How does a binder grip a surface where greasy side chains, exposed backbone and negative charge lie side by side? This site on a DUF6484 domain-containing protein from Burkholderiales poses that problem: its leucines and alanines offer nonpolar contact, while its glutamates need polar partners or water.

The target sequence is: MVIGELLAIAEEGHTPLVRHAAQEGTAALAAQTLVDLHEPHIGCRVALMFEDADPQRPVIIGVLHEGGVAPSSTAVGNVEVDVDGERLIVSAREQLVLRCGSASITLTKAGKVLIKGTYVSSRSSGANRITGGSVQLN

The starting nanobody is: QVQLQESGGGLVQAGGSLRLSCAASGSLSSYTPMGWYRQAPGKQREFVAISQGRSTHYAGSVKGRFTISRDNAKNTVYLQMNSLEPEDTAVYYCNVYKNRQDYWGQGTQVTVSA

Folding the sequences together gives this model.
Amino acid sequence: MVIGELLAIAEEGHTPLVRHAAQEGTAALAAQTLVDLHEPHIGCRVALMFEDADPQRPVIIGVLHEGGVAPSSTAVGNVEVDVDGERLIVSAREQLVLRCGSASITLTKAGKVLIKGTYVSSRSSGANRITGGSVQLN
Amino acid sequence: QVQLQESGGGLVQAGGSLRLSCAASGSLSSYTPMGWYRQAPGKQREFVAISQGRSTHYAGSVKGRFTISRDNAKNTVYLQMNSLEPEDTAVYYCNVYKNRQDYWGQGTQVTVSA
């Protein structure tokens, strides 16, 4: 096993390009992979094995996690997901949008909650409370 | 077929800056990996920086001093080199990976004097 670097994911995401100290030549090598690779993995160190012990035929068997194993939260760009067995928390820094066609629910950093659709229904078997500084109904 | 033309090399004093350019011929997308390698006298060619889409990655020896950028409309990649040191003296080569092939430029000389 050899540690290398993931430099790029070429060919529309199908071909990882790696470098390692044991390779011949200087160009990045196309690698096969046993793990899913995505844009945030670019620049990470990767664990390599080799087909037929050929250092020119690397296979990525893992991605090294720099700085240790993350706890129960996951971050994708500016989005965090936190799951602790009792609740699911989804967070975004500026805006979180649930959208299906013309229907959406938007949460903003400023504290707005926007519900939009061609048809909106709110129903409960108990109280259905609407309160605020003012309430406008057309 | 991709042809690459580097420019912007030269002689500079330590602590100085240079900006390298590499223009590519052919049809390239923003997701085509483009990057820079360098070869110092008597050494193997080594990785410097690579750009793909919104991602950039740098060799440890240049991180924080060099910045790769690209202009996809001109099929051109740039390397802004700041805080240059004599150890940065090398021929700098542009690289493109496309159609399962590496394409290289002819190189541009960068010399950093003490």
């Amino acid at each position: 096993m050899v540690i290398g670097e993931l430099l790029a994911i070429a060919e529309e995401g199908h071909t990882p390009l790696v470098r390692h100290a044991a390779q011949e030549g200087t160009a990045a090598l196309a690698a096969q992979t046993l793990v899913d690779l995505h844009e945030p993995h670019i620049g990470c160190r990767v664990a390599l094995m080799f087909e037929d012990a050929d250092p020119q035929r690397p296979v990525i068997i893992g991605v090294l996690h720099e700085g240790g194993v993350a706890p129960s939260s996951t971050a994708v760009g500016n989005v965090e997901v936190d799951v602790d067995g009792e609740r699911l928390i989804v967070s975004a820094r500026e805006q979180l949008v649930l959208r299906c066609g013309s229907a959406s629910i938007t949460l903003t950093k400023a504290g707005k909650v926007l519900i939009k659709g061609t048809y909106v229904s709110s129903r409960s078997s108990g109280a259905n409370r609407i309160t605020g500084g003012s309430v406008q109904l057309n | 077929q991709v042809q690459l033309q580097e420019s912007g090399g030269g002689l500079v004093q330590a602590g100085g800056s240079l900006r390298l350019s590499c223009a590519a011929s052919g049809s390239l997308s923003s997701y085509t990996p483009m990057g820079w390698y360098r070869q110092a006298p008597g050494k193997q060619r080594e990785f410097v920086a690579i750009s793909q889409g919104r991602s950039t990655h740098y060799a440890g020896s240049v991180k924080g001093r060099f910045t790769i950028s690209r202009d996809n409309a001109k099929n051109t990649v740039y390397l802004q080199m700041n805080s240059l040191e004599p150890e940065d003296t090398a021929v700098y080569y542009c690289n493109v990976y496309k159609n399962r092939q590496d394409y290289w430029g002819q190189g541009t000389q960068v010399t950093v004097s003490a």

Numbering runs sequentially along each chain, without an antibody scheme. All structures and outcomes here are model predictions, untested by experiment. Every substitution is in the binder, and each variant is built from and compared with the incumbent, the best design so far.

What happens when Pro33 goes to Leu in CDR1 and His57 to Asp in CDR2? The variant ranks worse, and its pose is uncertain. Pro33 normally rests against target Ala8 and Ala10, while His57 hydrogen-bonds to target Glu5. Aspartate might repel that glutamate, though losing proline's rigidity could also matter.

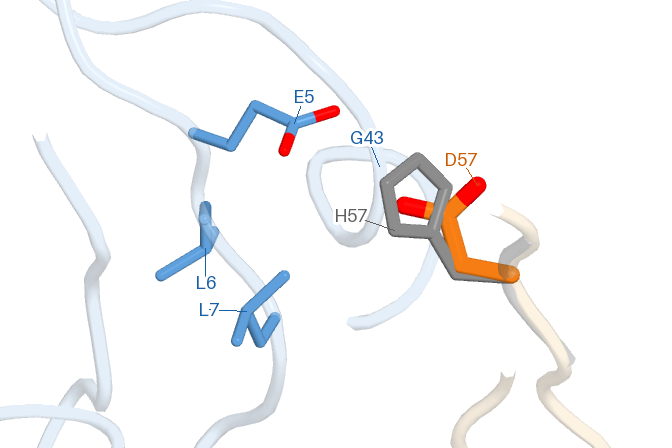
His57 to Asp, overlaid on the earlier pose near target Glu5, Leu7 and Gly43, with the old side chain gray, the new one orange and target residues blue. The close-ups each come from a single predicted structure, whose polar contacts are dashed; only those that persist from model to model count as bonds in the text.

What about Ser55 to Asn in CDR2 with Tyr97 to Lys in CDR3? This pair underperforms in silico and yields no reliable placement. In the incumbent, Ser55 hydrogen-bonds to target Glu39, and Tyr97 covers target Ala10 and Leu17. A charged lysine may suit that nonpolar patch poorly, but the two effects cannot be separated.

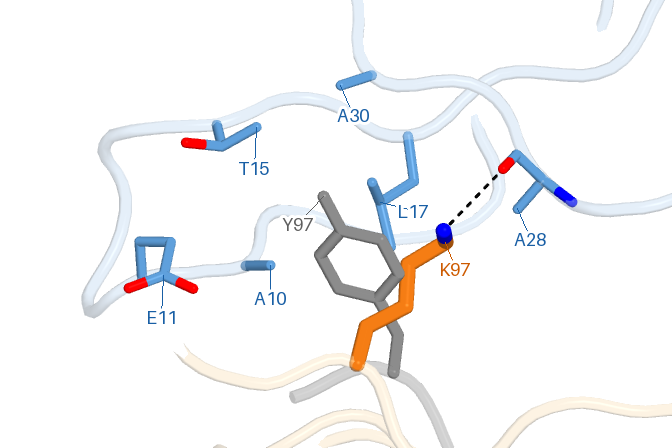
Tyr97 to Lys, with target Ala10, Glu11 and Leu17.

How do Arg54 to Asn in CDR2 and Tyr97 to Asn fare together? The ranking is about unchanged, so the incumbent stays. Arg54's salt bridge to target Glu39 gives way to backbone hydrogen bonds from binder residues 54 and 55. The shorter Asn97 keeps target Leu17 but loses Ala10, and binder Ile50 and Trp104 lose their packing. The new bonds may offset these losses.

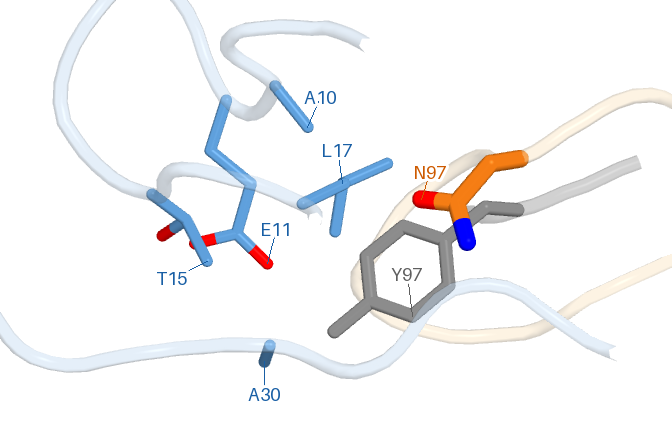
Tyr97 to Asn, with target Ala10, Thr15 and Leu17.

What comes of Ser55 to Arg with Asp102 to His in CDR3? The pair is computed to be favorable and becomes the incumbent. Arg55 gives up serine's hydrogen bond but lies against target Glu39 and Ile42, bringing positive charge near the acid. His102 keeps aspartate's contact with target Ala27, adds packing on Ala28 and hydrogen-bonds to that residue's backbone. Either substitution could supply the gain.

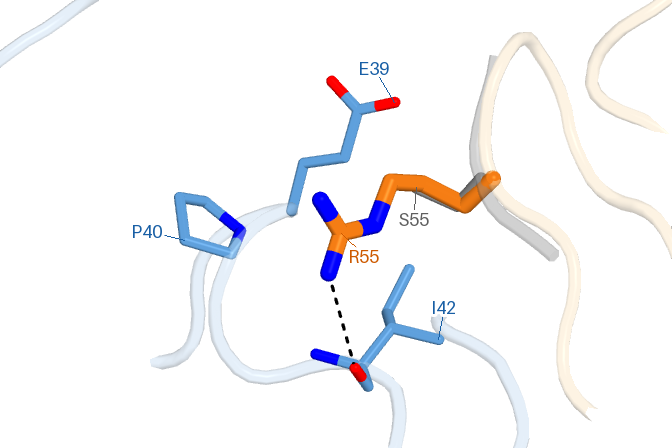
Ser55 to Arg, with target Glu39, Pro40 and Ile42.

What follows from Ile50 to Phe and His57 to Tyr, both in CDR2? The variant ranks worse. Phe50 meets target Leu7 as isoleucine does. Tyr57 retains the hydrogen bond to target Glu5 and the contacts with Leu7 and Gly43, though it packs less against Glu5. Such similar contacts do little to explain the decline.

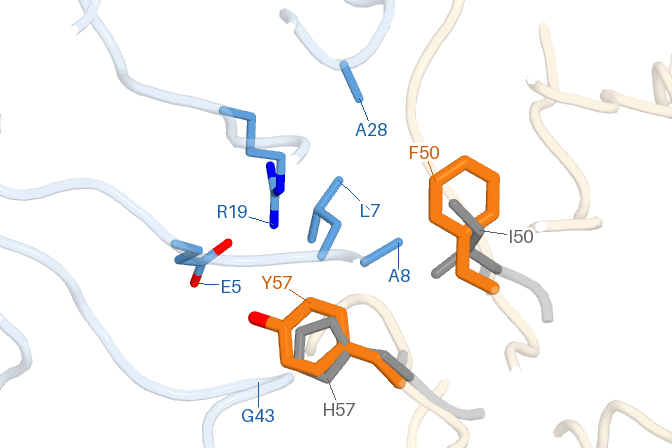
His57 to Tyr and Ile50 to Phe, with target Glu5, Leu7 and Gly43.

How does the model treat Gln52 to Trp, in CDR2, with His57 to Met? It predicts a large destabilization of the complex and cannot place the binder with confidence. Gln52 ordinarily lies along target Ala8 and Ile9, hydrogen-bonding to the Ile9 backbone. Tryptophan may be too bulky there, and methionine cannot replace histidine's hydrogen bond to target Glu5.

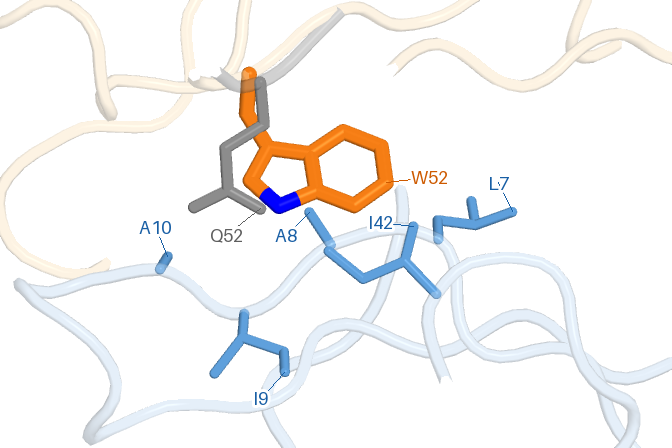
Gln52 to Trp, overlaid on the earlier pose beside target Ala8, Ile9 and Ala10.

And Gln52 to Ser with His57 to Tyr? This variant outperforms in silico, and both substitutions carry forward. Ser52 surrenders the bond to the target's Ile9 backbone and only grazes the surface. Tyr57 preserves histidine's contacts with target Glu5, Leu7 and Gly43, and binder Pro33 now reaches target Leu17. A smaller residue at 52 may let its neighbors settle better, at the price of a hydrogen bond.

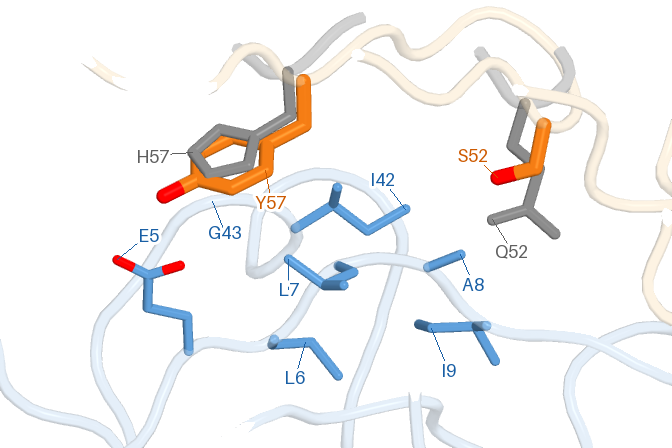
His57 to Tyr and Gln52 to Ser, with target Glu5, Leu7, Ala8, Ile9 and Gly43.

What does His102 to Asn do alone? It is expected to reduce affinity. Asparagine still touches target Ala27 and bonds to the Ala28 backbone, but no longer packs against Ala28. Binder Arg100 also loses its backbone hydrogen bond to target Glu11. Histidine's flat ring therefore seems to offer a fit that the hydrogen bond alone cannot.

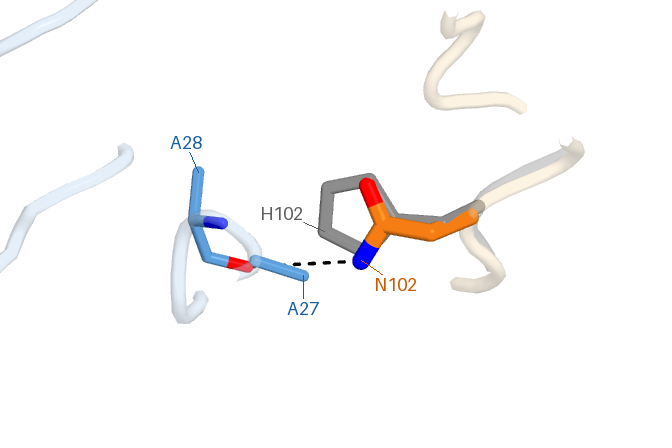
His102 to Asn, with target Ala27 and Ala28.

Where does Arg54 to Lys with Tyr97 to Leu lead? The result ranks far worse, with no dependable pose. In this incumbent Arg54 only skims target Glu39, while Tyr97 still spans target Ala10 and Leu17. Keeping a positive charge at 54 and a nonpolar group at 97 is not enough here, so shape may matter.

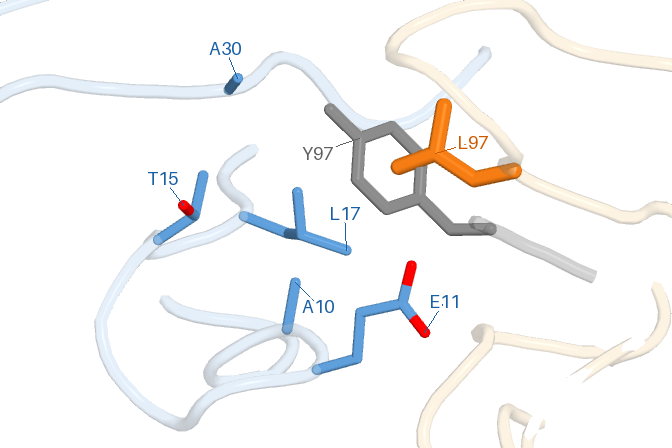
Tyr97 to Leu, with target Ala10, Thr15 and Leu17.

What is the effect of Ser52 to Gly with Tyr97 to Ser? It is computed to be strongly unfavorable, and the docking is unresolved. Ser52 has little target contact to lose, but glycine could loosen CDR2. Serine at 97 would probably leave target Ala10 and Leu17 less covered.

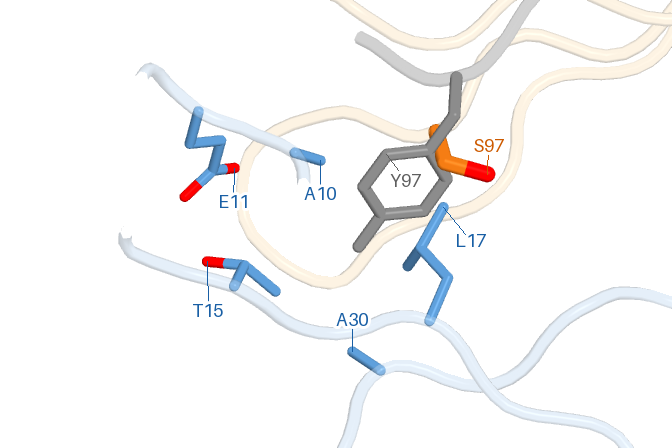
Tyr97 to Ser, with target Ala10, Glu11 and Leu17.

What about Asn99 to Asp, in CDR3? The variant ranks about level with the incumbent and is not adopted. Both residues merely brush target Glu11, which may be why the added negative charge makes little difference.

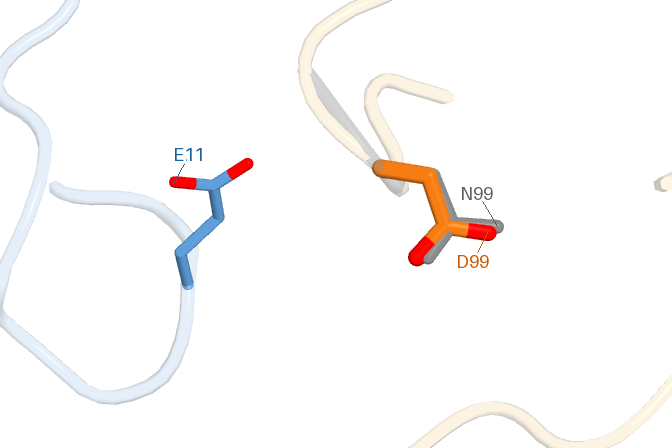
Asn99 to Asp beside target Glu11, with the old binder overlaid on the new pose.

How do Ile50 to Trp and Ser52 to Ile combine? They underperform by a wide margin in silico, leaving the binding geometry in doubt. Ile50 sits against target Leu7, and Ser52 lies close to target Ala8 and Ile9. Enlarging both may crowd this strand.

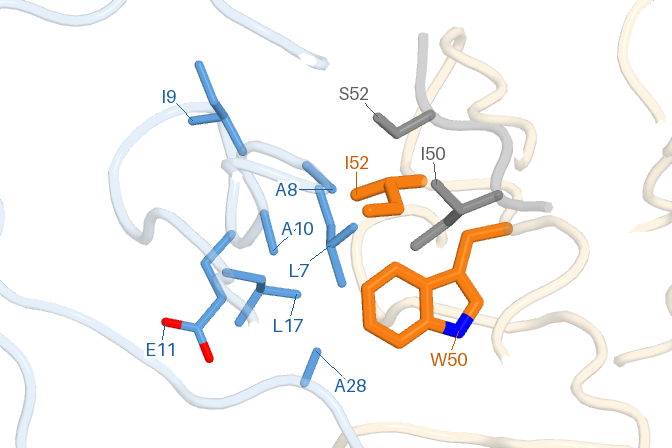
Ile50 to Trp and Ser52 to Ile, with target Leu7, Ala8 and Ile9.

What does Ile50 to Phe do by itself? It is predicted to stabilize the complex, and this variant becomes the incumbent. The partner is still target Leu7, which the broad ring may cover better than isoleucine does. The earlier Phe50 and Tyr57 variant differs from this one only in having Gln52, so the two aromatics appear to work better with serine at that position.

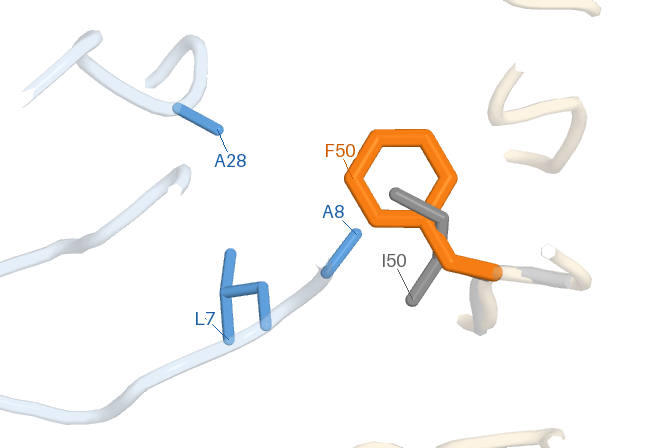
Ile50 to Phe, with target Leu7, Ala8 and Ala28.

What happens with Tyr31 to Lys in CDR1 and Arg54 to Gly? The pair is expected to reduce affinity sharply. Lys31 keeps tyrosine's glancing contacts with target Ile9 and Glu39 and adds one with Glu12, to which binder Ser29 gains a hydrogen bond. Gly54 loses arginine's light touch on Glu39. These small shifts hardly account for the drop, though glycine may make CDR2 too flexible.

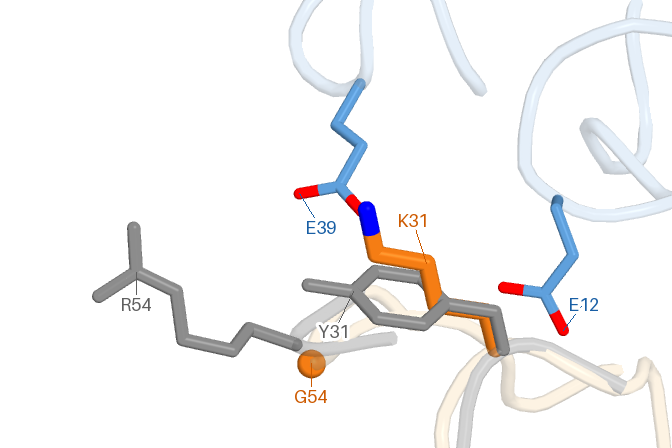
Tyr31 to Lys and Arg54 to Gly, with target Glu12 and Glu39.

And if Arg54 to Gly accompanies Asn99 to Asp? This variant ranks far worse. Gly54 has no lasting target contact, and Asp99 loses the backbone hydrogen bond that Asn99 makes to target Glu11 in this incumbent. Binder Tyr31 gains packing on target Glu12. Asp99 was neutral earlier, which casts suspicion on glycine, but that was before Phe50 and without this bond at stake.

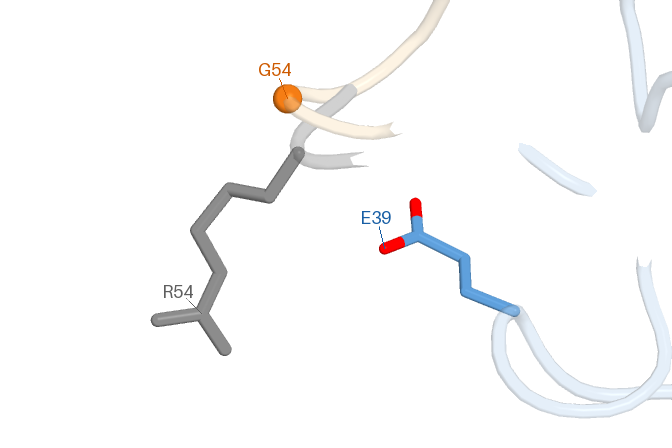
Arg54 to Gly, with target Glu39.

What do Arg55 to Tyr and Tyr97 to Leu bring? A large predicted destabilization, with no trustworthy pose. In the incumbent, Arg55 lies across target Glu39, Pro40 and Ile42 and hydrogen-bonds to the backbones of Glu39 and Ile42. Tyrosine is unlikely to reproduce that network, although Leu97, replacing the ring over target Ala10 and Leu17, could also be responsible.

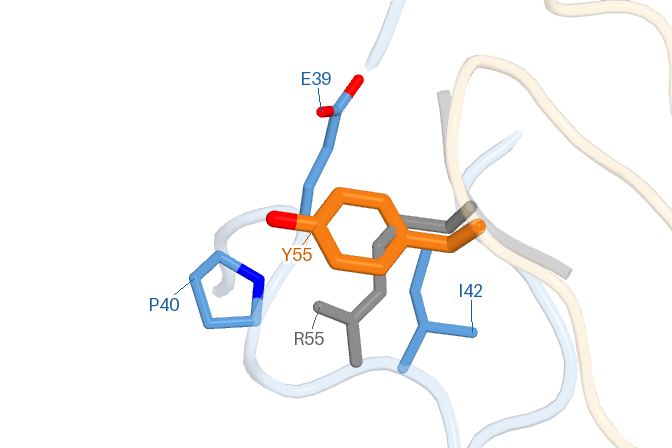
Arg55 to Tyr, with target Glu39, Pro40 and Ile42.

How does Met34 to Arg, in CDR1, fare with Arg54 to Gly? The combination is computed to be highly unfavorable, and the model settles on no clear arrangement. Met34 makes no persistent target contact, and Arg54 only skims target Glu39. This methionine usually points into a nanobody's core, so arginine might disturb the fold, on top of any cost from glycine.

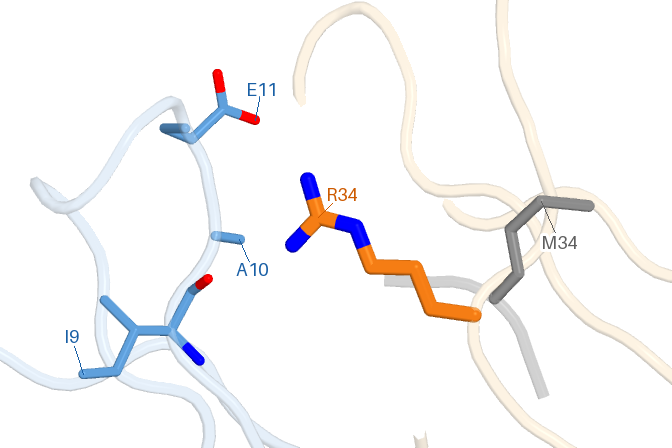
Met34 to Arg, overlaid on the earlier pose near target Ile9, Ala10 and Glu11.

What results from Ser52 to Gln with Arg100 to Tyr in CDR3? The variant ranks far worse. Gln52 recovers its packing on target Ala8 and Ile9 and its bond to the Ile9 backbone. Tyr100 keeps the backbone hydrogen bond to target Glu11 and adds packing there, but lacks arginine's charge. Meanwhile binder Pro33 loses target Leu17, and Arg55 loses target Pro40 and its bond to the Glu39 backbone. Local gains may thus come at the expense of the wider fit, though neither substitution is isolated.

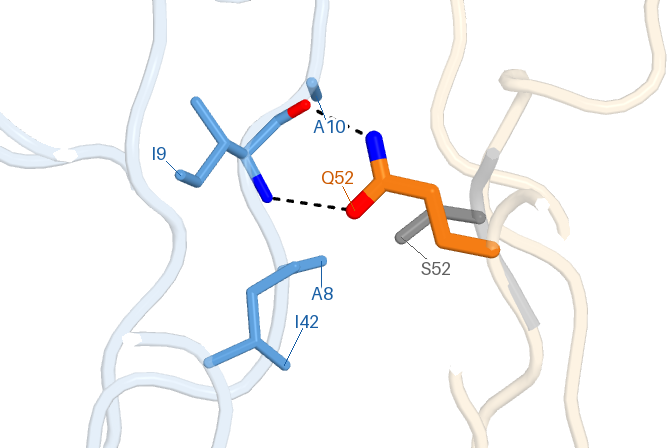
Ser52 to Gln, with target Ala8, Ile9 and Ile42.

The best design overall carries Ile50 to Phe, Gln52 to Ser, Ser55 to Arg, His57 to Tyr and Asp102 to His. It ranks far better than the start, and its predicted interface is moderately confident.

Its sequence is: QVQLQESGGGLVQAGGSLRLSCAASGSLSSYTPMGWYRQAPGKQREFVAFSSGRRTYYAGSVKGRFTISRDNAKNTVYLQMNSLEPEDTAVYYCNVYKNRQHYWGQGTQVTVSA

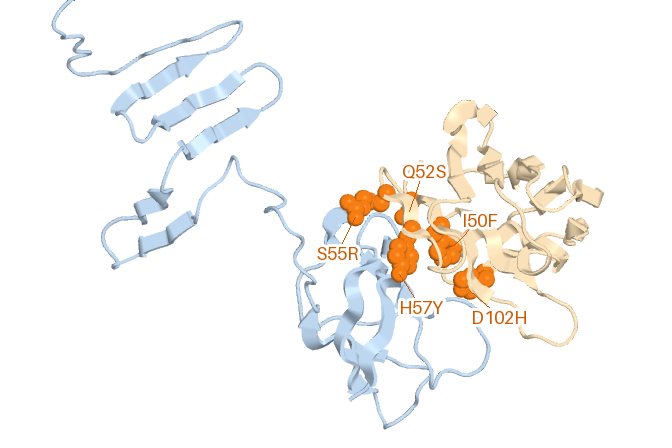
The final complex, with the target pale blue, the binder pale orange and the side chains that differ from the start as orange spheres.

So what does this target want from a binder? The predictions favor aromatic cover for target Leu7, from Phe50, Tyr57 and framework Phe47, with Tyr57 also hydrogen-bonding to target Glu5 and a small serine at 52. They favor Arg55 reaching the target backbone at Glu39 and Ile42, and His102 both packing and hydrogen-bonding at target Ala28. The best design also keeps Pro33 and Tyr97 over target Ala10 and Leu17, backbone bonds from residues 99 and 100 to target Glu11, and framework Tyr37, Gln44, Arg45 and Trp104 along target Thr26 to Ala28.

The predictions disfavor asparagine at 102 and, on evidence mostly from paired substitutions, bulky residues at 52, glycine at 54, and aspartate or methionine at 57. Replacing Tyr97 never brings a predicted gain, although the variant with asparagine there holds level. Because the same substitution can fare differently beside different neighbors, each is best judged in its current surroundings.